# Fitting a minibinder to a DUF4431 domain-containing protein

How can a small helical protein cover exposed aromatic rings while also accommodating the charged and polar groups around them? That is the problem at this site on a DUF4431 domain-containing protein from Xenorhabdus, where tyrosines, a tryptophan and a histidine lie among glutamates and small hydroxyl side chains. Every structure and outcome described here is computed, and none comes from a binding experiment.

The target sequence is: MLRKIAAVLFIAPVIACEANLSQNDQGQPEYYYEKPVNIKGTLVRELIGFPSLRPDDLFSVSSSDGDPEGLEPREFGVGAMQLVISEKDLWKKFESLKGKKAIVNCSLYHAVTIYHHTPVMCSVNSISPAKIK

The 65-residue starting binder is: DALERIVRRLPDATLLRLGARLFGRRPDDPRAAEMLRAQLSLPPAKRARFLRAMRRRIEDFLASQ

A model of the two together, with the target as the first chain:
Amino acid sequence: MLRKIAAVLFIAPVIACEANLSQNDQGQPEYYYEKPVNIKGTLVRELIGFPSLRPDDLFSVSSSDGDPEGLEPREFGVGAMQLVISEKDLWKKFESLKGKKAIVNCSLYHAVTIYHHTPVMCSVNSISPAKIK
Amino acid sequence: DALERIVRRLPDATLLRLGARLFGRRPDDPRAAEMLRAQLSLPPAKRARFLRAMRRRIEDFLASQ
Repeated sequence: MLRKIAAVLFIAPVIACEANLSQNDQGQPEYYYEKPVNIKGTLVRELIGFPSLRPDDLFSVSSSDGDPEGLEPREFGVGAMQLVISEKDLWKKFESLKGKKAIVNCSLYHAVTIYHHTPVMCSVNSISPAKIK
Repeated sequence: DALERIVRRLPDATLLRLGARLFGRRPDDPRAAEMLRAQLSLPPAKRARFLRAMRRRIEDFLASQ
């Protein structure tokens, strides 16, 4: 039985890389609510004032648990997300990178109130420049 | 609702930090607590929907305090 106990062999990066696996029937990446994901895009302050990430690639997002309460409807073609930034250091990073490409680690969730300006929200875990030195 | 009672009893500074986390406000935005109080003042069905949708975020916040 070839278990690949030498799974240290680089097969794991190809198989274990879920960030590369899912695409929907429109060829967009599929992400999941509440599962942190790195999203590359442009940081923008939208016209009405909220901080936003505009992804380089449109994506879809769905519930990983079947959405039994009807609170996380699947969204397609996500092209802008309001950023939820509640730490001062992350706000400083947003302001310093505004207008530039960045990689944002998001915990995605669906809007539920008028204070949520985009259907899909990004709760920001980290912000980094898109270009590694 | 137990979560609602907990949130209503939070100190003002904690309520402000929670509101900032839920509504994407700056950590020092004094309106964040007002926004959260507005959600708690919604009619029961809308309030319950808000709390259900935000439950995981509220619980994670409370655990981090």

In the starting model, the binder's helices 2 and 3 meet the target around T113, Y115 and H116, and the loop between them reaches target W91. Helix 4 runs past target E34, L71, Y109 and V112. Each design is compared with the baseline, meaning the best sequence up to that point.

## The binder's loop and the helices around it

What does P27->L do to the starting binder?

Predicted binding is much weaker. P27 lies in the binder's loop against target W91, and with leucine there the binder has no reliable placement. Proline's rigidity may help shape the loop in this particular sequence, and the baseline keeps it.

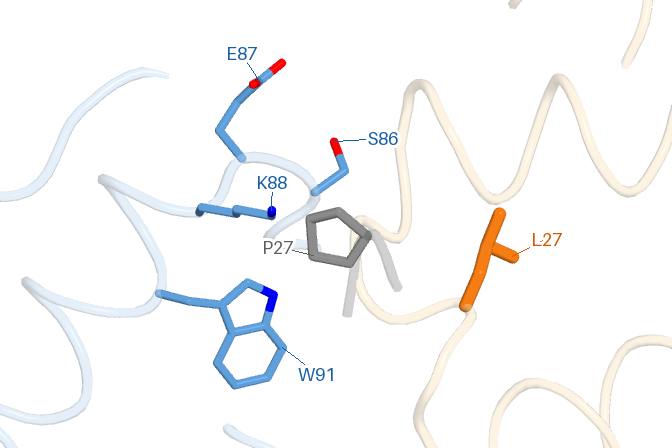
P27->L is overlaid on the earlier pose near target S86, E87, K88 and W91, with the old side chain gray, the new one orange and target residues blue. Each close-up shows one of several predicted models, with close polar atoms joined by dashes; the discussion ignores those that don't recur across predictions.

How does A20->S/M35->A/R57->P fare?

The calculation strongly disfavors it and finds no convincing complex. In the baseline, binder A20 grazes target V84, M35 rests on target Y115, and R57 pairs with target E34 while leaning on Y109. Proline removes that charge and could disrupt helix 4, although its effect cannot be separated from those of the other mutations.

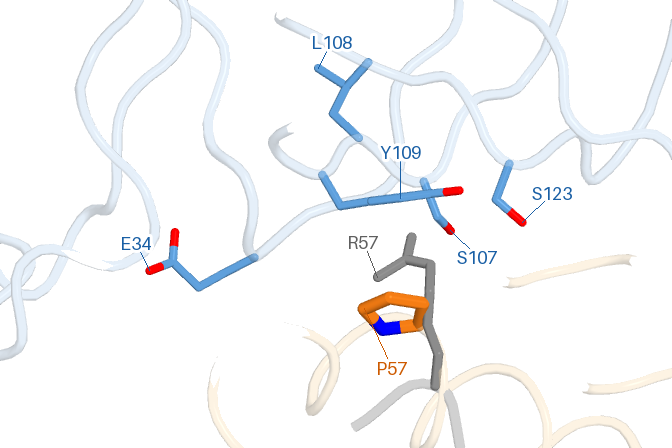
R57->P is shown with target E34, Y109 and their neighbors.

What happens with Q39->Y?

Predicted binding is much stronger, and this design becomes the baseline. On helix 3, glutamine only brushes target T113 and Y115, whereas tyrosine sits against both. The broad ring probably fills space that glutamine leaves open, outweighing the loss of contact between binder M54 and target Y109.

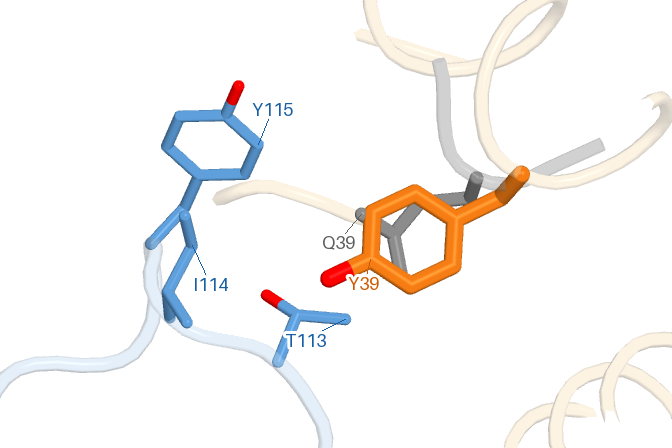
Q39->Y appears beside target T113, I114 and Y115.

With Y39 in place, what is the effect of R26->Q/D28->E/R49->I?

It is heavily disfavored, with no dependable pose. In the baseline's loop, R26 lies against target W91 and forms a salt bridge with target E95, despite the nearby positive charge of target R45. Binder D28 has no lasting contact, and R49 on helix 4 only skims target L71. Losing R26 is therefore a plausible cause, though this design does not isolate it.

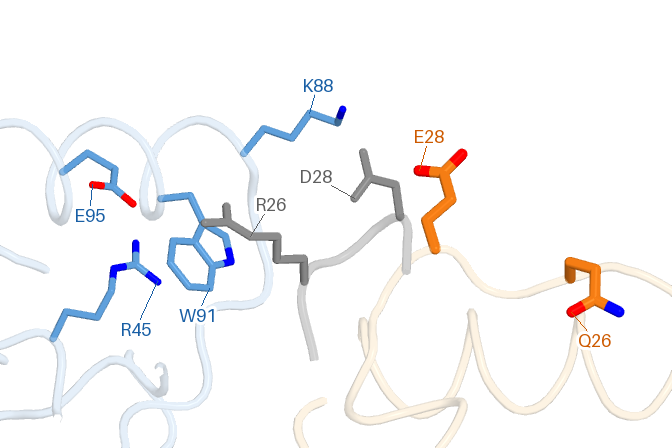
R26->Q/D28->E is overlaid on the earlier pose near target R45, K88, W91 and E95.

## The target surface from W91 to H116

How does the calculation treat L22->I/M35->I/M54->F?

Predicted binding is far weaker, and the binder's position becomes uncertain. The backbone of binder L22 normally hydrogen-bonds to target H116, while M35 meets target Y115 and M54 fits against target V112 and H116. All the replacements are hydrophobic, so shape may be the difficulty: isoleucine branches close to the backbone, and phenylalanine is bulkier and stiffer than methionine.

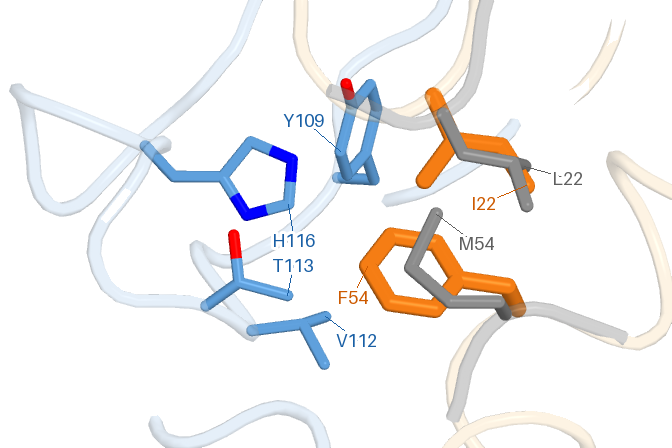
L22->I/M54->F is laid onto the earlier pose beside target Y109, V112, T113 and H116.

What does P27->L do in the Y39 baseline?

It is again strongly disfavored. Here the loop proline touches target S86 and E87 as well as W91, while the leucine version yields no trustworthy arrangement. Tyrosine at binder position 39 does not make this loop mutation acceptable.

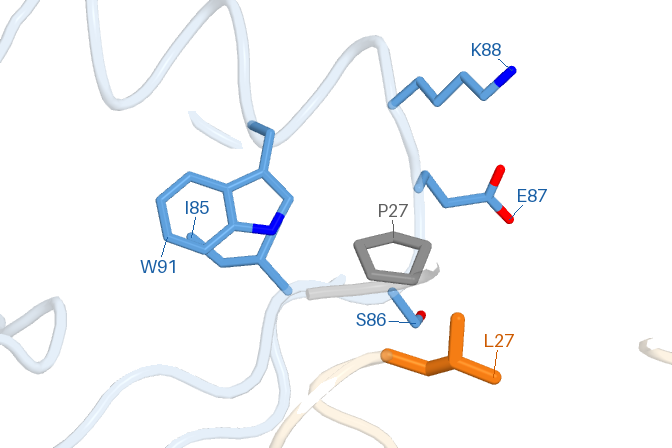
P27->L is shown with target I85, S86, E87, K88 and W91.

What follows from Y39->F/F50->K/M54->R?

Predicted binding weakens sharply, and no clear pose emerges. Binder Y39, which contacts target T113 and Y115, loses its hydroxyl. On helix 4, F50 against target T113 and M54 against target V112 and H116 both become positively charged. Burying those charges is likely to be costly, so the result says little about the hydroxyl itself.

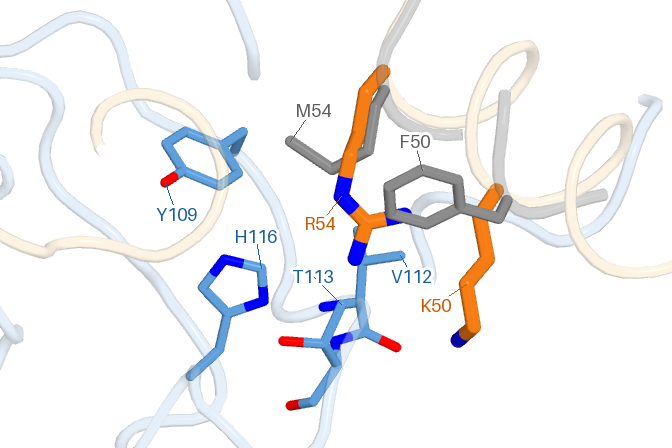
F50->K/M54->R is overlaid on the earlier pose near target Y109, V112, T113 and H116.

How does R26->S perform on its own?

The calculation disfavors it by a wide margin and cannot place the binder with confidence. Serine has neither the length that lets arginine lie along target W91 nor the charge that pairs with target E95. Any relief from repulsion by target R45 appears too small to compensate.

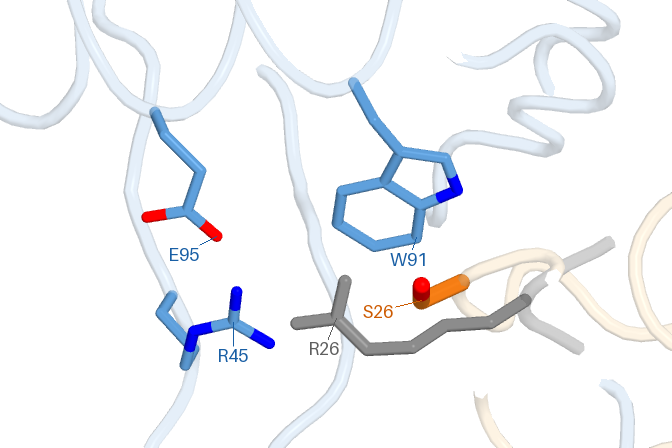
R26->S appears with target R45, W91 and E95.

What about M35->A/Y39->I/M54->Q?

Predicted binding is much weaker, with no settled complex. Binder M35 and Y39 both contact target Y115, and Y39 also meets T113, so smaller side chains probably leave that patch less covered. Glutamine meanwhile puts a polar amide where binder M54 meets target V112 and H116. Any of these mutations could contribute.

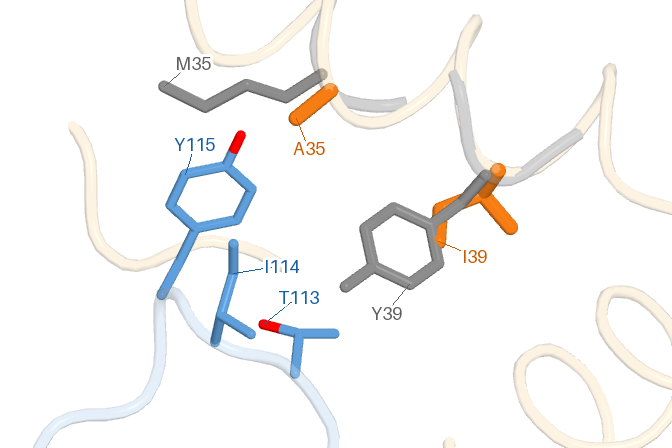
M35->A/Y39->I is laid onto the earlier pose beside target T113, I114 and Y115.

What is the result of L16->Q/P27->L/Y39->E?

This design is favored by the calculation, and all three mutations enter the baseline. Binder L27 keeps the contacts with target S86, E87 and W91 and adds K88. E39 hydrogen-bonds to target T113 while staying against Y115, and position 16 on helix 2 has no steady contact before or after. Elsewhere, binder F23 gains a backbone hydrogen bond to target Q82, F50 reaches target V112, and M54 regains target Y109.

Glutamate is a natural partner for a threonine hydroxyl, and leucine reaches farther than proline. Yet P27->L alone is disfavored in both earlier backgrounds, so its value seems to depend on Q16, E39 or both. No single mutation can take the credit.

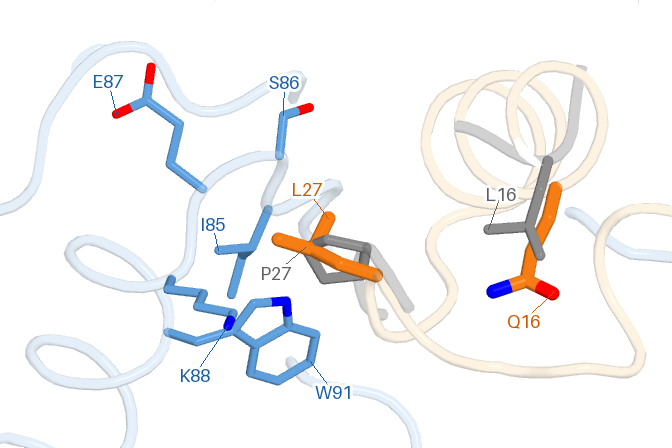
L16->Q/P27->L is shown with target I85, S86, E87, K88 and W91.

## Helix 2 and the adjoining loop

With Q16, L27 and E39 carried forward, what does A13->S/R26->S do?

Predicted binding is far weaker. Binder position 13 makes no regular target contact as either residue. In the loop, S26 only grazes target W91, and the salt bridge to target E95 disappears. Together with the result for R26->S alone, this points to the loss of arginine as the likely cause.

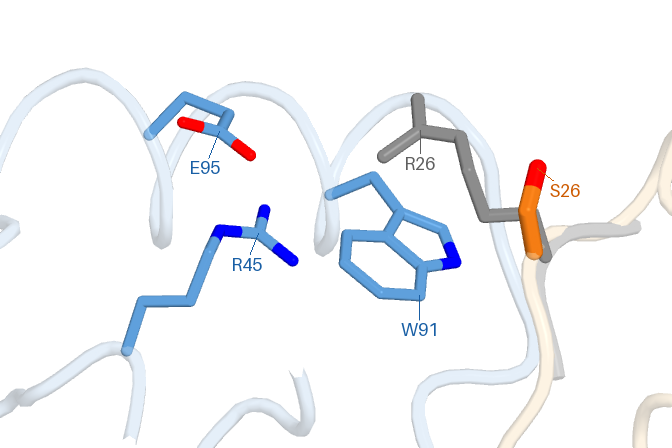
R26->S is drawn near target R45, W91 and E95.

How does L22->Q/M35->A compare with the baseline?

It is strongly disfavored and leaves the docking unresolved. Binder L22 bonds to target H116 through its backbone, which glutamine could also do, but the leucine side chain may help hold helix 2 in position. Alanine also removes most of the side chain that binder M35 lays against target Y115. The two effects cannot be told apart.

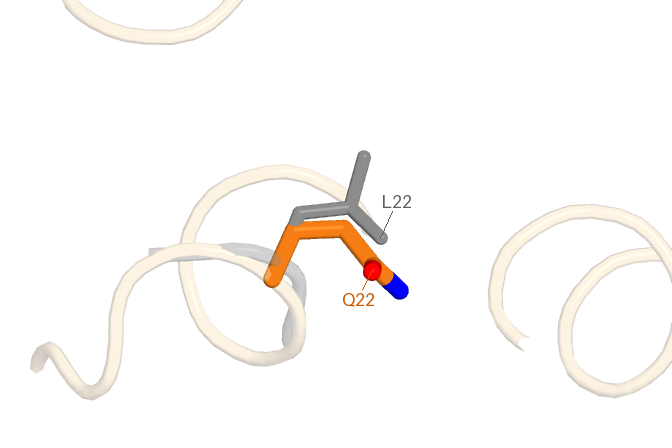
L22->Q is shown with no target residue close enough to be drawn.

What does L15->A change?

It makes predicted binding much weaker, with no reliable pose. Binder L15 on helix 2 has no persistent contact with the target, so the interface contacts do not explain the result. One possibility is that leucine supports the binder's own fold.

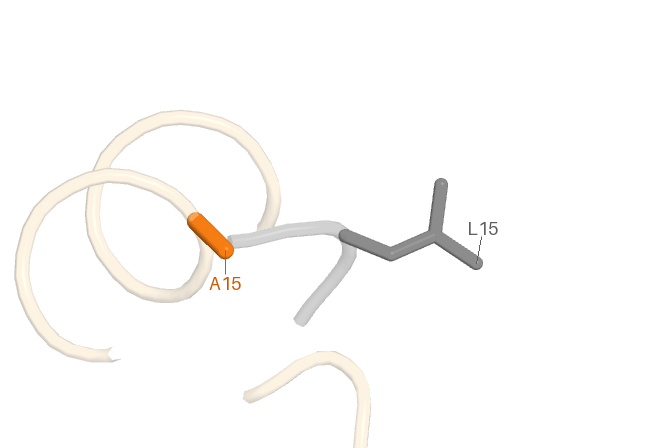
L15->A is overlaid on the earlier pose, with no target residue near enough to appear.

How does F23->L/R55->Q turn out?

Predicted binding is stronger, and both mutations join the baseline. On helix 2, L23 still touches target Y115 but gives up phenylalanine's contact with T113 and its backbone hydrogen bond to Q82. Position 55 on helix 4 has no steady contact in either form, while nearby binder R52 gains a salt bridge to target E69. A small shift in how the binder sits could account for this, but neither mutation is tested alone.

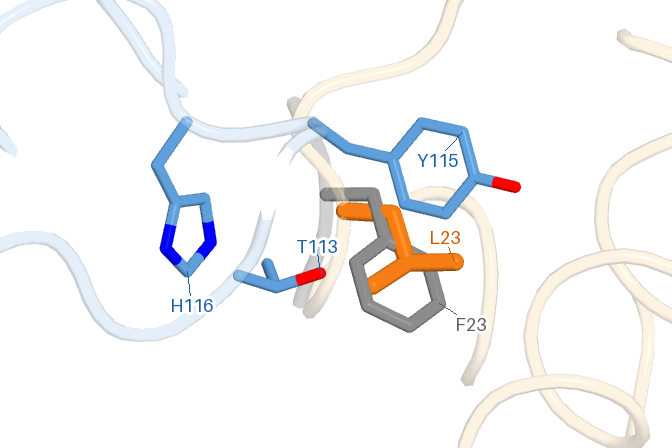
F23->L appears beside target T113, Y115 and H116.

What does L23->T do at the same position?

The calculation strongly disfavors it. Threonine still meets target Y115, but binder L27 loses target K88 and W91, and E39 trades its hydrogen bond to target T113 for simple contact. A shorter, polar, beta-branched residue may seat helix 2 differently, with effects that spread across the interface. The baseline keeps L23.

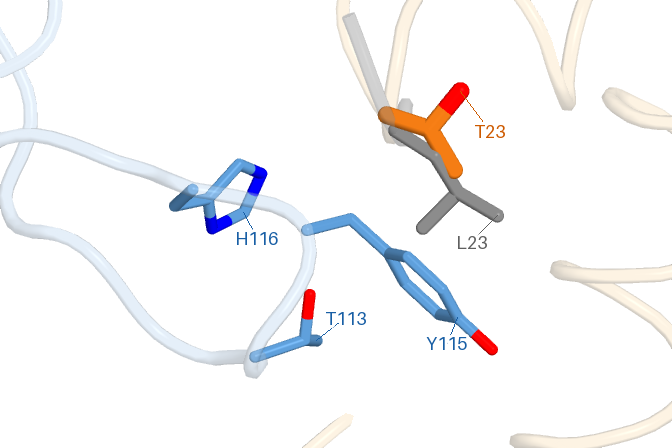
L23->T is shown with target T113, Y115 and H116.

## Helix 4 and the rest of the binding face

What comes of R25->M/R26->Q/M54->R?

Predicted binding drops steeply, and the model offers no credible placement. Binder R25 has no regular partner on the target. R26 still lies against target W91, though without the E95 salt bridge in this baseline, and M54 nestles among target Y109, V112 and H116. Shortening residue 26 and charging residue 54 are both plausible causes, and each also occurs in an earlier disfavored design.

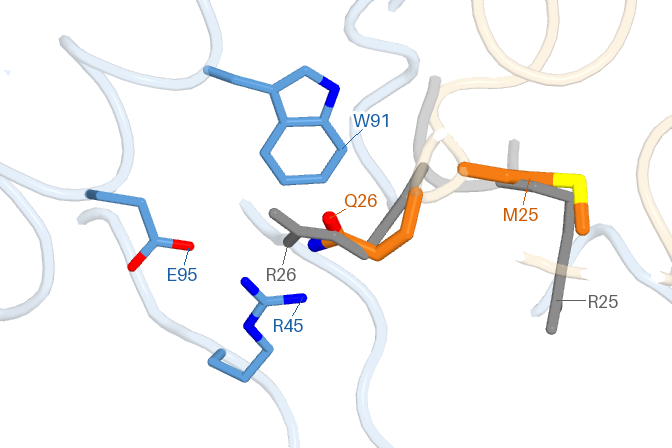
R25->M/R26->Q is drawn with target R45, W91 and E95.

How does the binder respond to L22->A/L23->K?

This design is heavily disfavored, with no well-defined complex. In the baseline, these helix 2 residues supply the backbone hydrogen bond to target H116 and a nonpolar contact with target Y115. Trimming one leucine and replacing the other with a charged residue probably disturbs that fit.

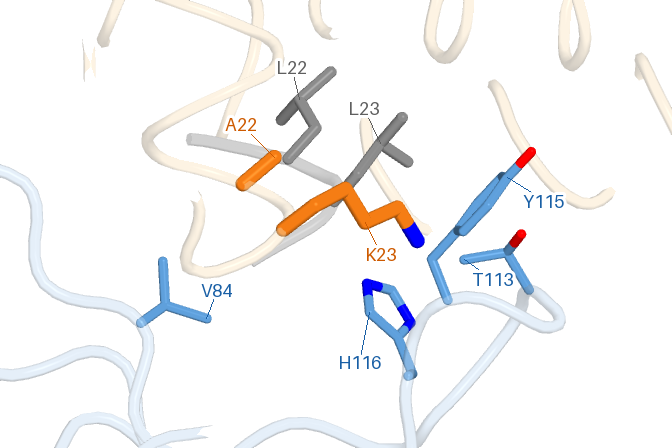
L22->A/L23->K is laid onto the earlier pose near target V84, T113, Y115 and H116.

What is the effect of M35->T/R57->A?

Predicted binding is much weaker, and the pose is uncertain. Threonine has less reach than binder M35 toward target Y115. Alanine can reproduce neither the salt bridge from binder R57 to target E34 nor, most likely, its contact with target Y109. Either loss could matter.

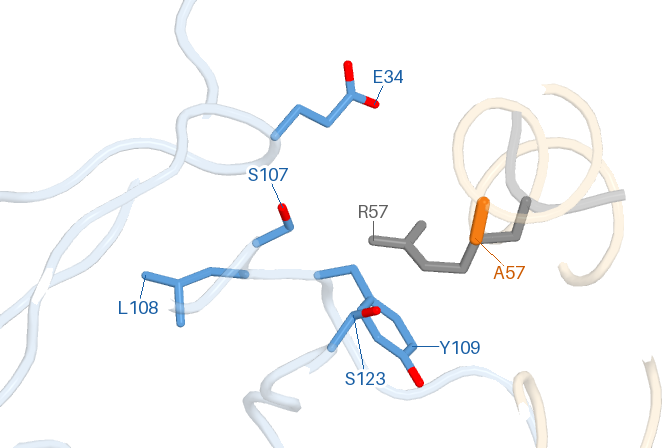
R57->A appears with target E34, Y109 and their neighbors.

What happens with R57->L by itself?

The calculation strongly disfavors it and gives no dependable binding geometry. Leucine suits a helix and could in principle touch target Y109, but it cannot pair with target E34. This suggests that the position needs arginine's charge, its reach or both, consistent with the designs that put proline or alanine there.

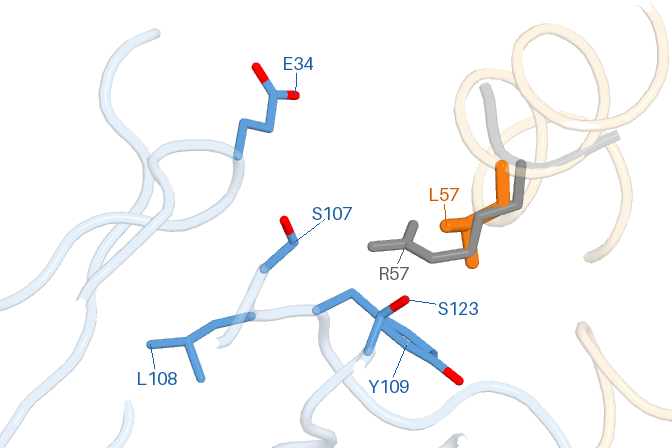
R57->L is shown beside target E34, S107, L108, Y109 and S123.

## The interface as a whole

The best design overall is the one produced by F23->L/R55->Q. Relative to the start it carries L16->Q/F23->L/P27->L/Q39->E/R55->Q. Its predicted binding is much stronger than that of the starting binder, and its interface is modelled with confidence.

Its sequence is: DALERIVRRLPDATLQRLGARLLGRRLDDPRAAEMLRAELSLPPAKRARFLRAMQRRIEDFLASQ

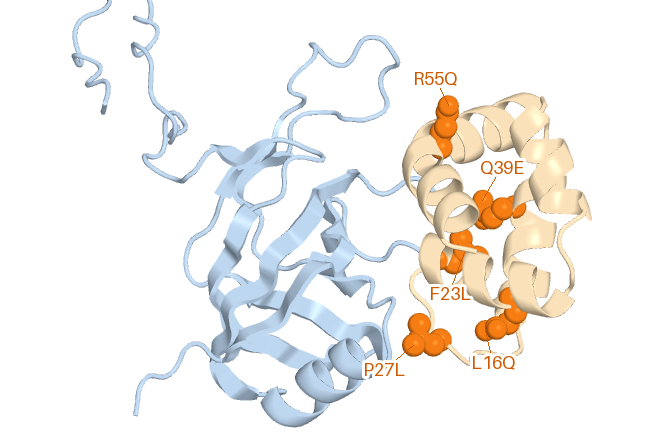
The whole complex shows the target in pale blue and the binder in pale orange, with side chains that differ from the start as orange spheres.

What does this target want from a binder?

The predictions favor a largely nonpolar center. Binder L23 and M35 cover target Y115, F50 meets target V112 and T113, A53 sits by target L71 and V112, and M54 fits among target Y109, V112 and H116. Hydrogen bonds accompany this packing, from the backbone of binder L22 to target H116 and from E39 to target T113. Position 39 can also engage the target as tyrosine, and position 23 accepts leucine or phenylalanine. The evidence for binder L22, M35, F50 and M54 is less direct, since they are mutated only in combinations, and A53 is never varied.

Around that center, the calculation favors arginines: binder R26 against target W91, and R57 beside target Y109 and paired with E34. Single mutations support both. Binder R52 and R56 add modelled salt bridges to target E69 and E34, respectively, and R49 hydrogen-bonds to the backbone of target G70. Binder L27 covers target S86, E87, K88 and W91, but it is favored only when it arrives with Q16 and E39.

The predictions argue against replacing binder R26 or R57 with shorter neutral residues, putting threonine at position 23, or trimming L15 despite its lack of target contact. More tentatively, they also argue against shrinking M35 or placing positive charge at binder positions 23, 50 and 54.